# Shaping a nanobody against a Vibrio MmcQ/YjbR family DNA-binding protein

Target sequence: MNRFCLRIVVQLKSLVSLLLSYKGSTEEFPFGPETQVFKVKGKMFALIGRREGKDFINLKADPEDVPFLIEQFESISGGYHMNKRHWVTVTLDHSENEIVLEDLIAKSYQLVVSKLTKAQKLALSI

Starting nanobody: EVQLVESGGGLVQPGGSLTLSCAASGFTISRDKMAWYRQAPGKKRELVAGIVDEDRTVYMDSVKGRFTISRDNAKNSVYLQMNSLRAEDTAVYYCARIAYDFRKSRFIFHWGQGTLVTVSS

Modelled complex:
Amino acid sequence: MNRFCLRIVVQLKSLVSLLLSYKGSTEEFPFGPETQVFKVKGKMFALIGRREGKDFINLKADPEDVPFLIEQFESISGGYHMNKRHWVTVTLDHSENEIVLEDLIAKSYQLVVSKLTKAQKLALSI
Amino acid sequence: EVQLVESGGGLVQPGGSLTLSCAASGFTISRDKMAWYRQAPGKKRELVAGIVDEDRTVYMDSVKGRFTISRDNAKNSVYLQMNSLRAEDTAVYYCARIAYDFRKSRFIFHWGQGTLVTVSS
């Protein structure tokens, strides 16, 4: 990584690696190779897609955070084709979202795992 | 009891420089995300520069190469060095703390009162 502080564009391969690093994370392509869905125990916690020429990621979020995130970051909007109370869309070509992106991913995974059954959580060794 | 107090704003000619300071109290800045935002009349507040972690900073395109965000952990302060100022940089500049409370899974933003920067001949 260069030492100068440029707009950090999340490289798609690095993002996919991060998403797959979560315990029990699997990748699926239910709509072809352009839409990548990441699940834990059958439950989606992230979706990478493309719209209007830009890559985006959908992430689950706390409903109380959603309006706040949308207000604070131009690149964050209500979940594209998702429940807008519980999901946000992050457009990946804005450097400003890089302040919170990794935190948002971690939170999405945690929210999904928190709703799993005891048996499912045990299977993850969490 | 978190406070952020900005200073260093003022009137400056195009091409000039200013250093904005943000003194923080009620928390230790060393591990929090810190940022400068600005709001010009009639415009939405926008991120200018941010410190993401110990080694990473981000800048909006229009200020890249002209502005530098930094922090001094010993003084619990954040700075914005603004060089080659332009009329469009005229705005109220706000220091912001962006913290993530992992126990509540919530972002917490704290804002200063702002300091006015006017770039005018």

The site on this MmcQ/YjbR protein is mostly helical. Target residues F68, L69, F73, I99, V100 and L104 form a hydrophobic patch, bordered by acidic D62, E64, D65, E96, E98 and D103 and by basic K107. Numbering runs sequentially along each chain, without an antibody scheme, and all mutations are in the binder.

All structures, and every verdict on whether a mutation helps or harms binding, come from computation rather than measurement.

## CDR3 and CDR1 at the hydrophobic patch

Round 1. What does F109V in CDR3 do to the starting design?

Result: It is computed to be favorable and becomes the current lead. Valine touches the same target residues as phenylalanine: F68, Q72 and F73. The nanobody shifts, and its F107 additionally reaches target D65 and K107, so the smaller side chain may let the loop settle better.

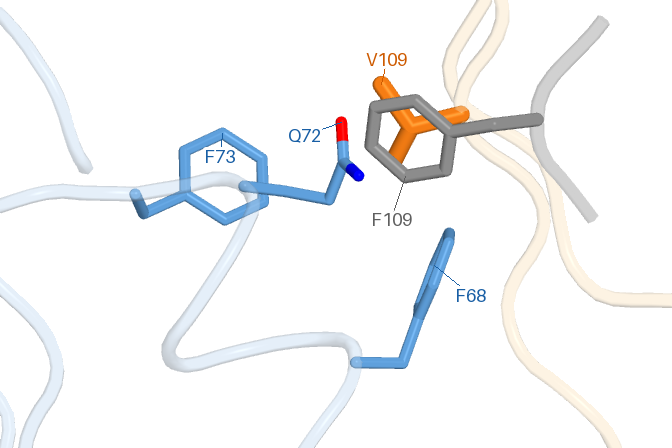
F109V beside target F68, Q72 and F73, with the old side chain gray, the new one orange and target residues blue. The close-ups each come from a single predicted structure, whose polar contacts are dashed; some don't hold up in repeat predictions, and the text doesn't count them.

Round 2. How does A35E in CDR1 fare?

Result: It is computed to be strongly unfavorable and is dropped. Alanine only grazes target I99, and with glutamate no reliable binding arrangement emerges. A larger, charged group probably fits poorly beside this nonpolar residue.

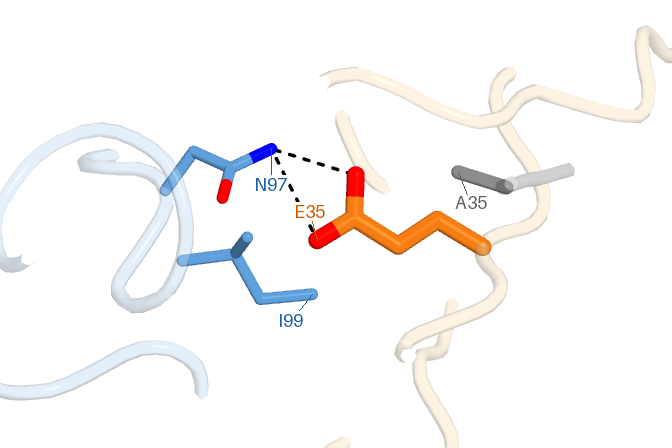
A35E near target N97 and I99.

## CDR2 and CDR3 along the target helices

Round 3. What comes of R56N and V58I in CDR2 with I98E in CDR3?

Result: The set is computed to be very unfavorable, and the current lead stands. Binder R56 originally pairs with target E102, V58 skims target E98, and I98 rests on target I99 and V100. The variant cannot be placed with confidence. Burying a charge at position 98 is a plausible cause, though it is not tested alone.

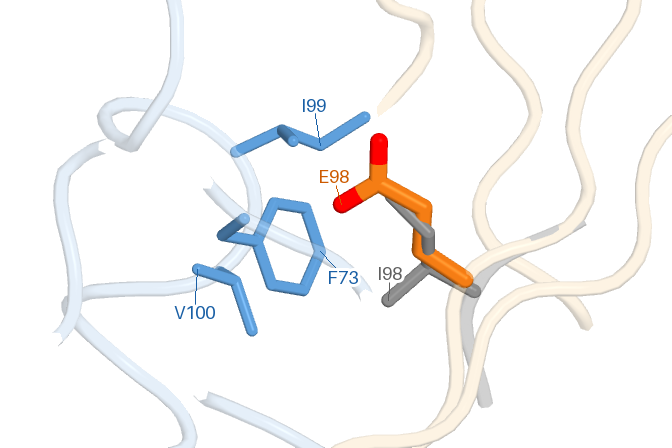
I98E laid onto the earlier pose, with target F73, I99 and V100.

Round 4. What about V52Y in CDR2 with Y100F in CDR3?

Result: Computed to be favorable, both join the current lead. Where valine brushes target I99, Y52 lies against target E98 and hydrogen-bonds to it. F100 gives up a hydrogen bond to target K107, but keeps touching it and adds target D103. The pose also moves, and neither mutation can be credited separately.

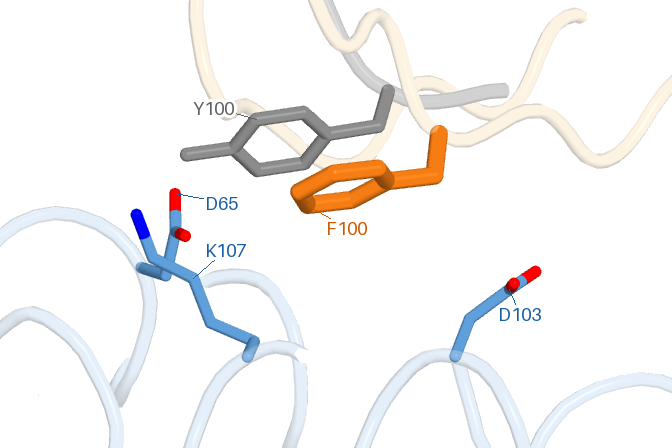
Y100F with target D65, D103 and K107.

Round 5. How do Y52L and D55T in CDR2 combine with S105Y in CDR3?

Result: Together they are computed to be unfavorable and are set aside. L52 trades the hydrogen bond with target E98 for packing against target I99. Y105 keeps a backbone hydrogen bond to target K107 and reaches Q110, while position 55 has no lasting contact either way. These exchanges do not clearly explain the decline.

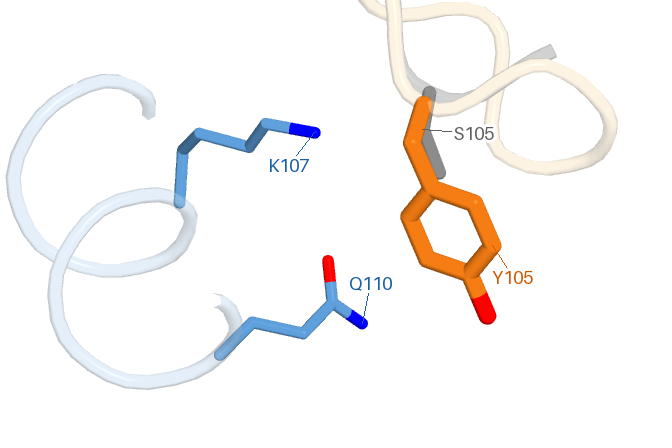
S105Y with target K107 and Q110.

Round 6. What happens when V109F restores the original residue?

Result: The reversal is computed to be unfavorable, so valine stays. Both residues touch target F68, Q72 and F73, but binder Y52 loses its hydrogen bond and binder L47 leaves target S95 and I99. The bulkier ring seems to alter seating elsewhere.

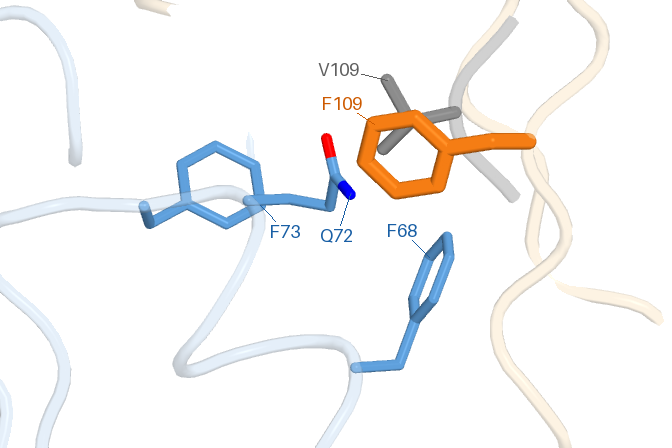
V109F with target F68, Q72 and F73.

## The three loops, from rim to core

Round 7. What is the effect of D32Y in CDR1?

Result: It is computed to be markedly unfavorable and is discarded. Neither side chain holds a steady target contact. Target K107 gains a hydrogen bond from binder S105 and loses contact with binder F107, which hardly accounts for so large an effect.

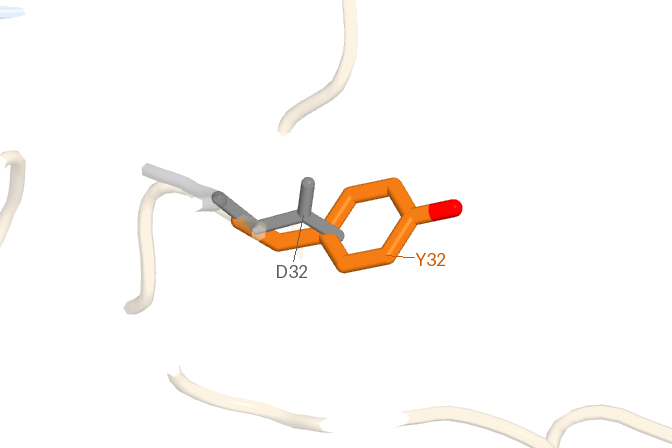
D32Y, with no target residue near enough to draw.

Round 8. What if Y52L and S105Y come with F102Y in CDR3?

Result: This trio is computed to be favorable and becomes the current lead. L52 gives up the tyrosine's hydrogen bond but touches target E98 and I99. Y105 replaces serine's backbone bond with packing across target A106, K107 and Q110. Unlike the disengaged F102, Y102 rests on target D103 and hydrogen-bonds to it. Comparison with round 5 suggests this bond helps, although retaining binder D55 could also matter.

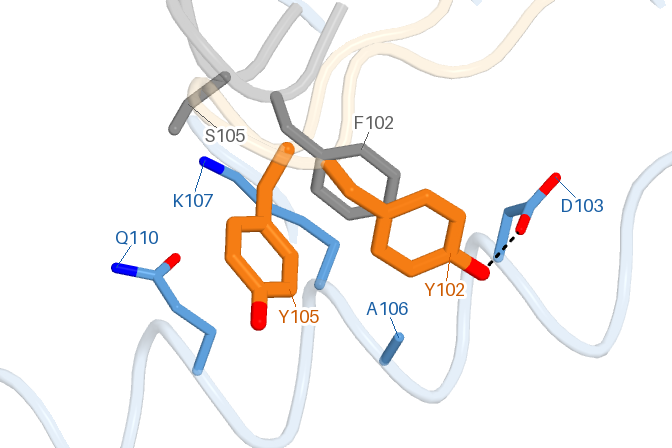
S105Y and F102Y with target D103, A106, K107 and Q110.

Round 9. How do K33F in CDR1, G50S in CDR2 and F107R in CDR3 perform?

Result: They are computed to be highly unfavorable, and none is kept. In the current lead, K33 bonds to the backbone of target I99 and pairs with target D103, while G50 lies just beside I99. Binder F107 nestles among target L69, F73, V100, D103 and L104. The variant has no dependable pose, perhaps because it both removes a salt bridge and puts a charge into the hydrophobic patch.

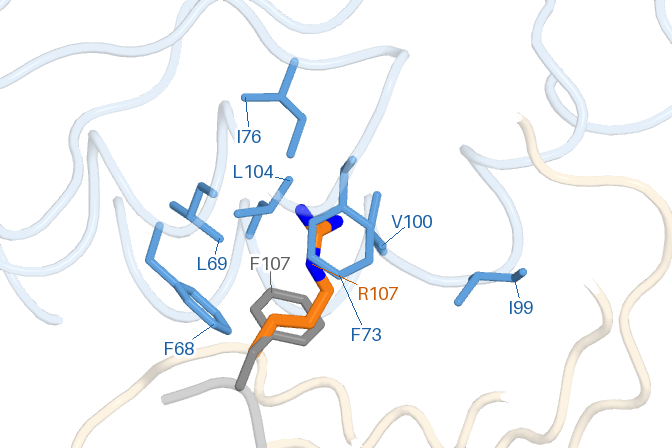
F107R laid onto the earlier pose, among target residues including L69, F73, V100 and L104.

## CDR3 across the patch and its charged border

Round 10. What does Y105E do?

Result: The mutation is computed to be strongly unfavorable, so tyrosine remains. Glutamate forms a salt bridge with target K107 but forfeits packing across A106, K107 and Q110, and the nanobody moves. An ion pair here is apparently a poor substitute for the ring's broad contact.

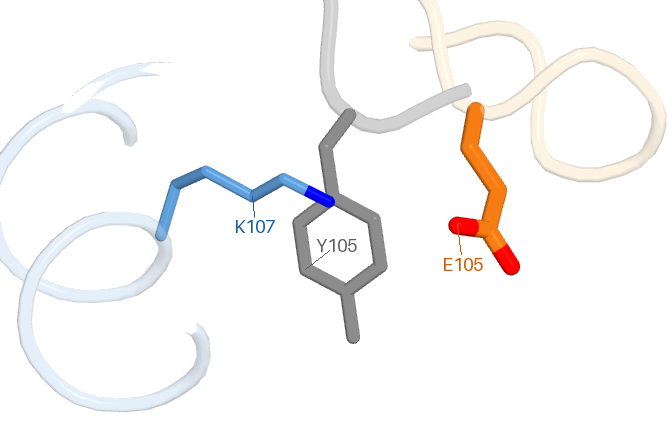
Y105E beside target K107, with the old binder laid onto the new pose.

Round 11. What follows from R31N in CDR1 with Y105G and R106K?

Result: The combination is computed to be unfavorable and is not adopted. Position 31 has no stable contact before or after. G105 offers only a backbone hydrogen bond to target K107 in place of the ring's packing. K106 keeps arginine's salt bridges to target D62 and E64 but misses D65. Either loss could contribute.

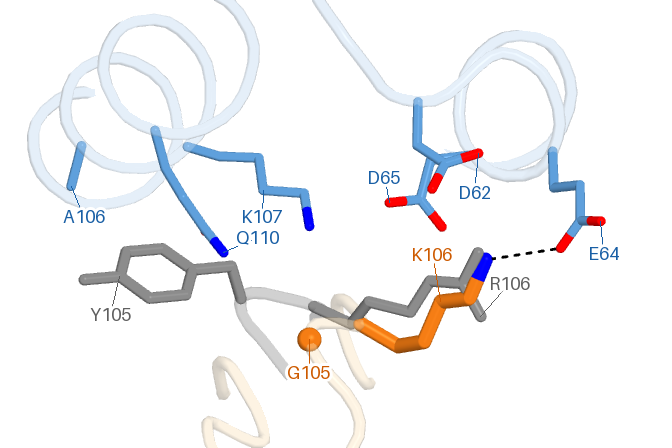
R106K and Y105G with target D62, E64, D65, A106, K107 and Q110.

Round 12. What if F100Y and F107Y each add a hydroxyl?

Result: The pair is computed to be very unfavorable, and both phenylalanines stay. Binder F100 ordinarily touches target D103 and F107 sits in the hydrophobic patch, but the variant finds no convincing placement. Since earlier leads accommodate Y100, suspicion falls on burying a polar hydroxyl at 107, though this is not isolated.

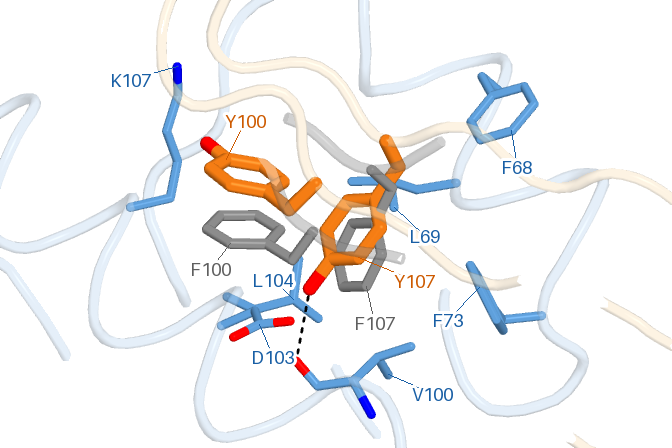
F107Y and F100Y with target residues including L69, F73, V100, D103 and L104.

Round 13. How does the design respond to F100K with V109I?

Result: Computed to be sharply unfavorable, the pair is rejected. K100 stays against target D103 and adds a salt bridge, while I109 adds target Q72 to its contacts with F68 and F73. Elsewhere, binder Y37, L47 and R56 lose polar links to target E96, E74 and E98, respectively. The local gains may come at the expense of the wider fit.

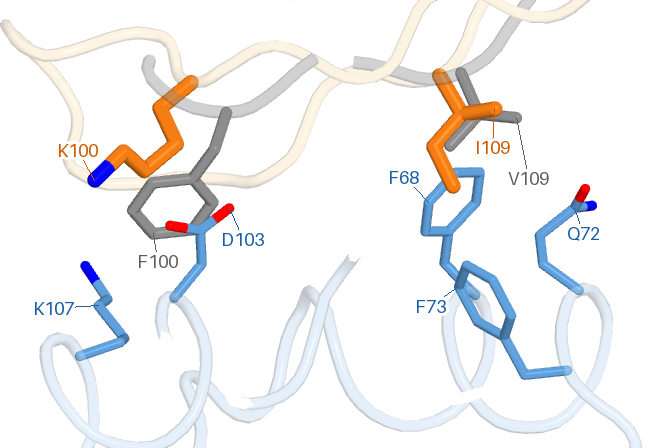
V109I and F100K with target F68, Q72, F73, D103 and K107.

Round 14. What about R106Y alone?

Result: It is computed to be unfavorable, and arginine is retained. Its salt bridges to target D62, E64 and D65 vanish, and tyrosine finds no steady partner. This acidic cluster appears to prefer a positive charge.

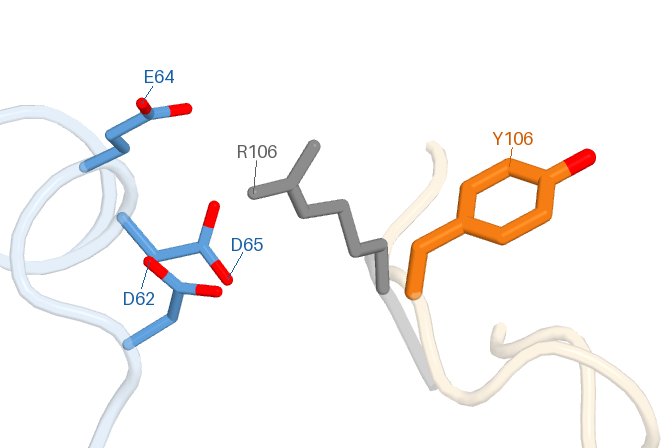
R106Y with target D62, E64 and D65.

Round 15. What do Y105G, R106K and V109F do together?

Result: They are computed to be heavily unfavorable, leaving the current lead unchanged. G105 again swaps ring packing for a backbone bond, and K106 loses target D65. F109 adds target Q72 to valine's contacts. The decline exceeds that of round 11, consistent with the penalty for phenylalanine in round 6.

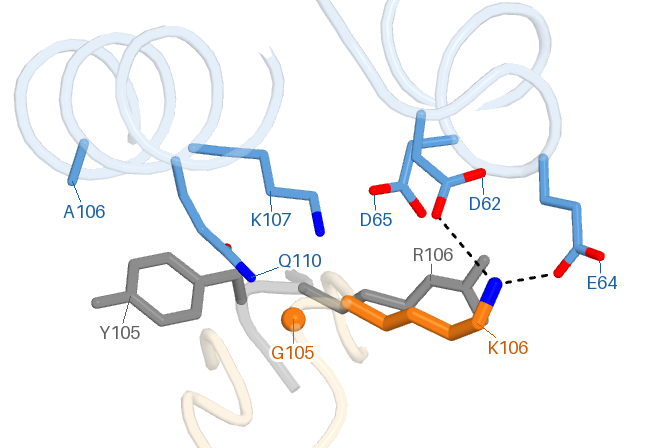
R106K and Y105G near target D62, E64, D65, A106, K107 and Q110.

Round 16. What is the effect of F107S?

Result: Serine is computed to be strongly unfavorable and is not kept. It merely grazes target F68, whereas phenylalanine contacts target L69, F73, V100, D103 and L104. This single mutation supports a role for the ring as a hydrophobic anchor.

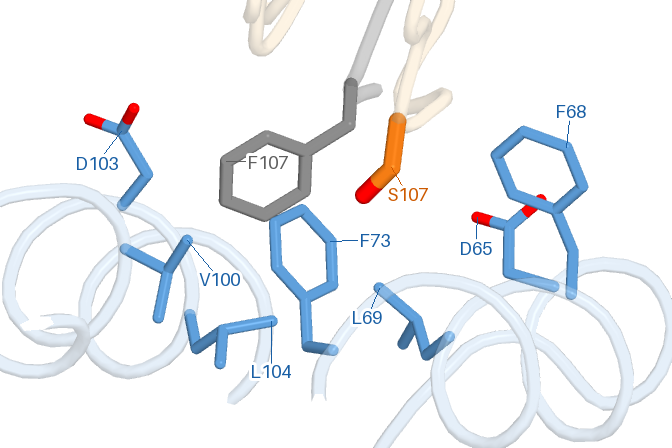
F107S among target residues including F68, L69, F73, V100 and L104.

## The whole interface

The best design is the lead from round 8, carrying V52L, Y100F, F102Y, S105Y and F109V. It is computed to be far more favorable than the start, with a confidently predicted interface.

Final sequence: EVQLVESGGGLVQPGGSLTLSCAASGFTISRDKMAWYRQAPGKKRELVAGILDEDRTVYMDSVKGRFTISRDNAKNSVYLQMNSLRAEDTAVYYCARIAFDYRKYRFIVHWGQGTLVTVSS

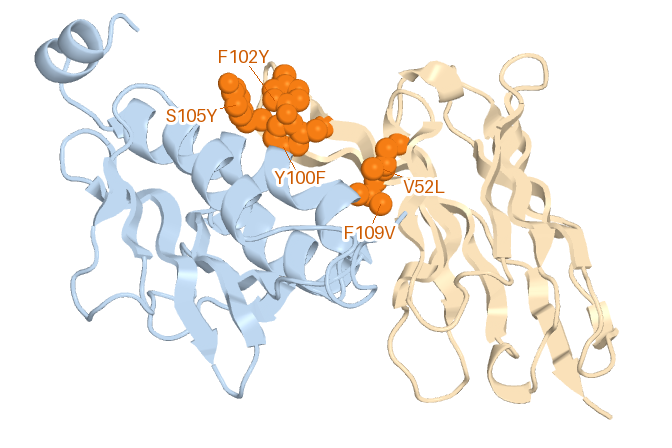
The final complex, with the target pale blue, the binder pale orange and side chains that differ from the start as orange spheres.

What does this target want from a binder? The predictions favor a nonpolar center: phenylalanine at binder position 107, compact valine at 109 against target F68 and F73, and binder L47, L52, V58 and I98 around target I99. At the border, they favor arginine at 106 facing target D62, E64 and D65, and tyrosine at 105 across target A106, K107 and Q110. Binder K33 and Y102 supply polar partners for target D103, although neither is tested alone.

The predictions disfavor shrinking F107, enlarging V109, and placing glutamate at 35 or 105 or tyrosine at 32. Combinations that put charged or polar groups at binder positions 98 or 107 also fare poorly. A new salt bridge is no guarantee of better predicted binding when packing or other bonds are lost with it.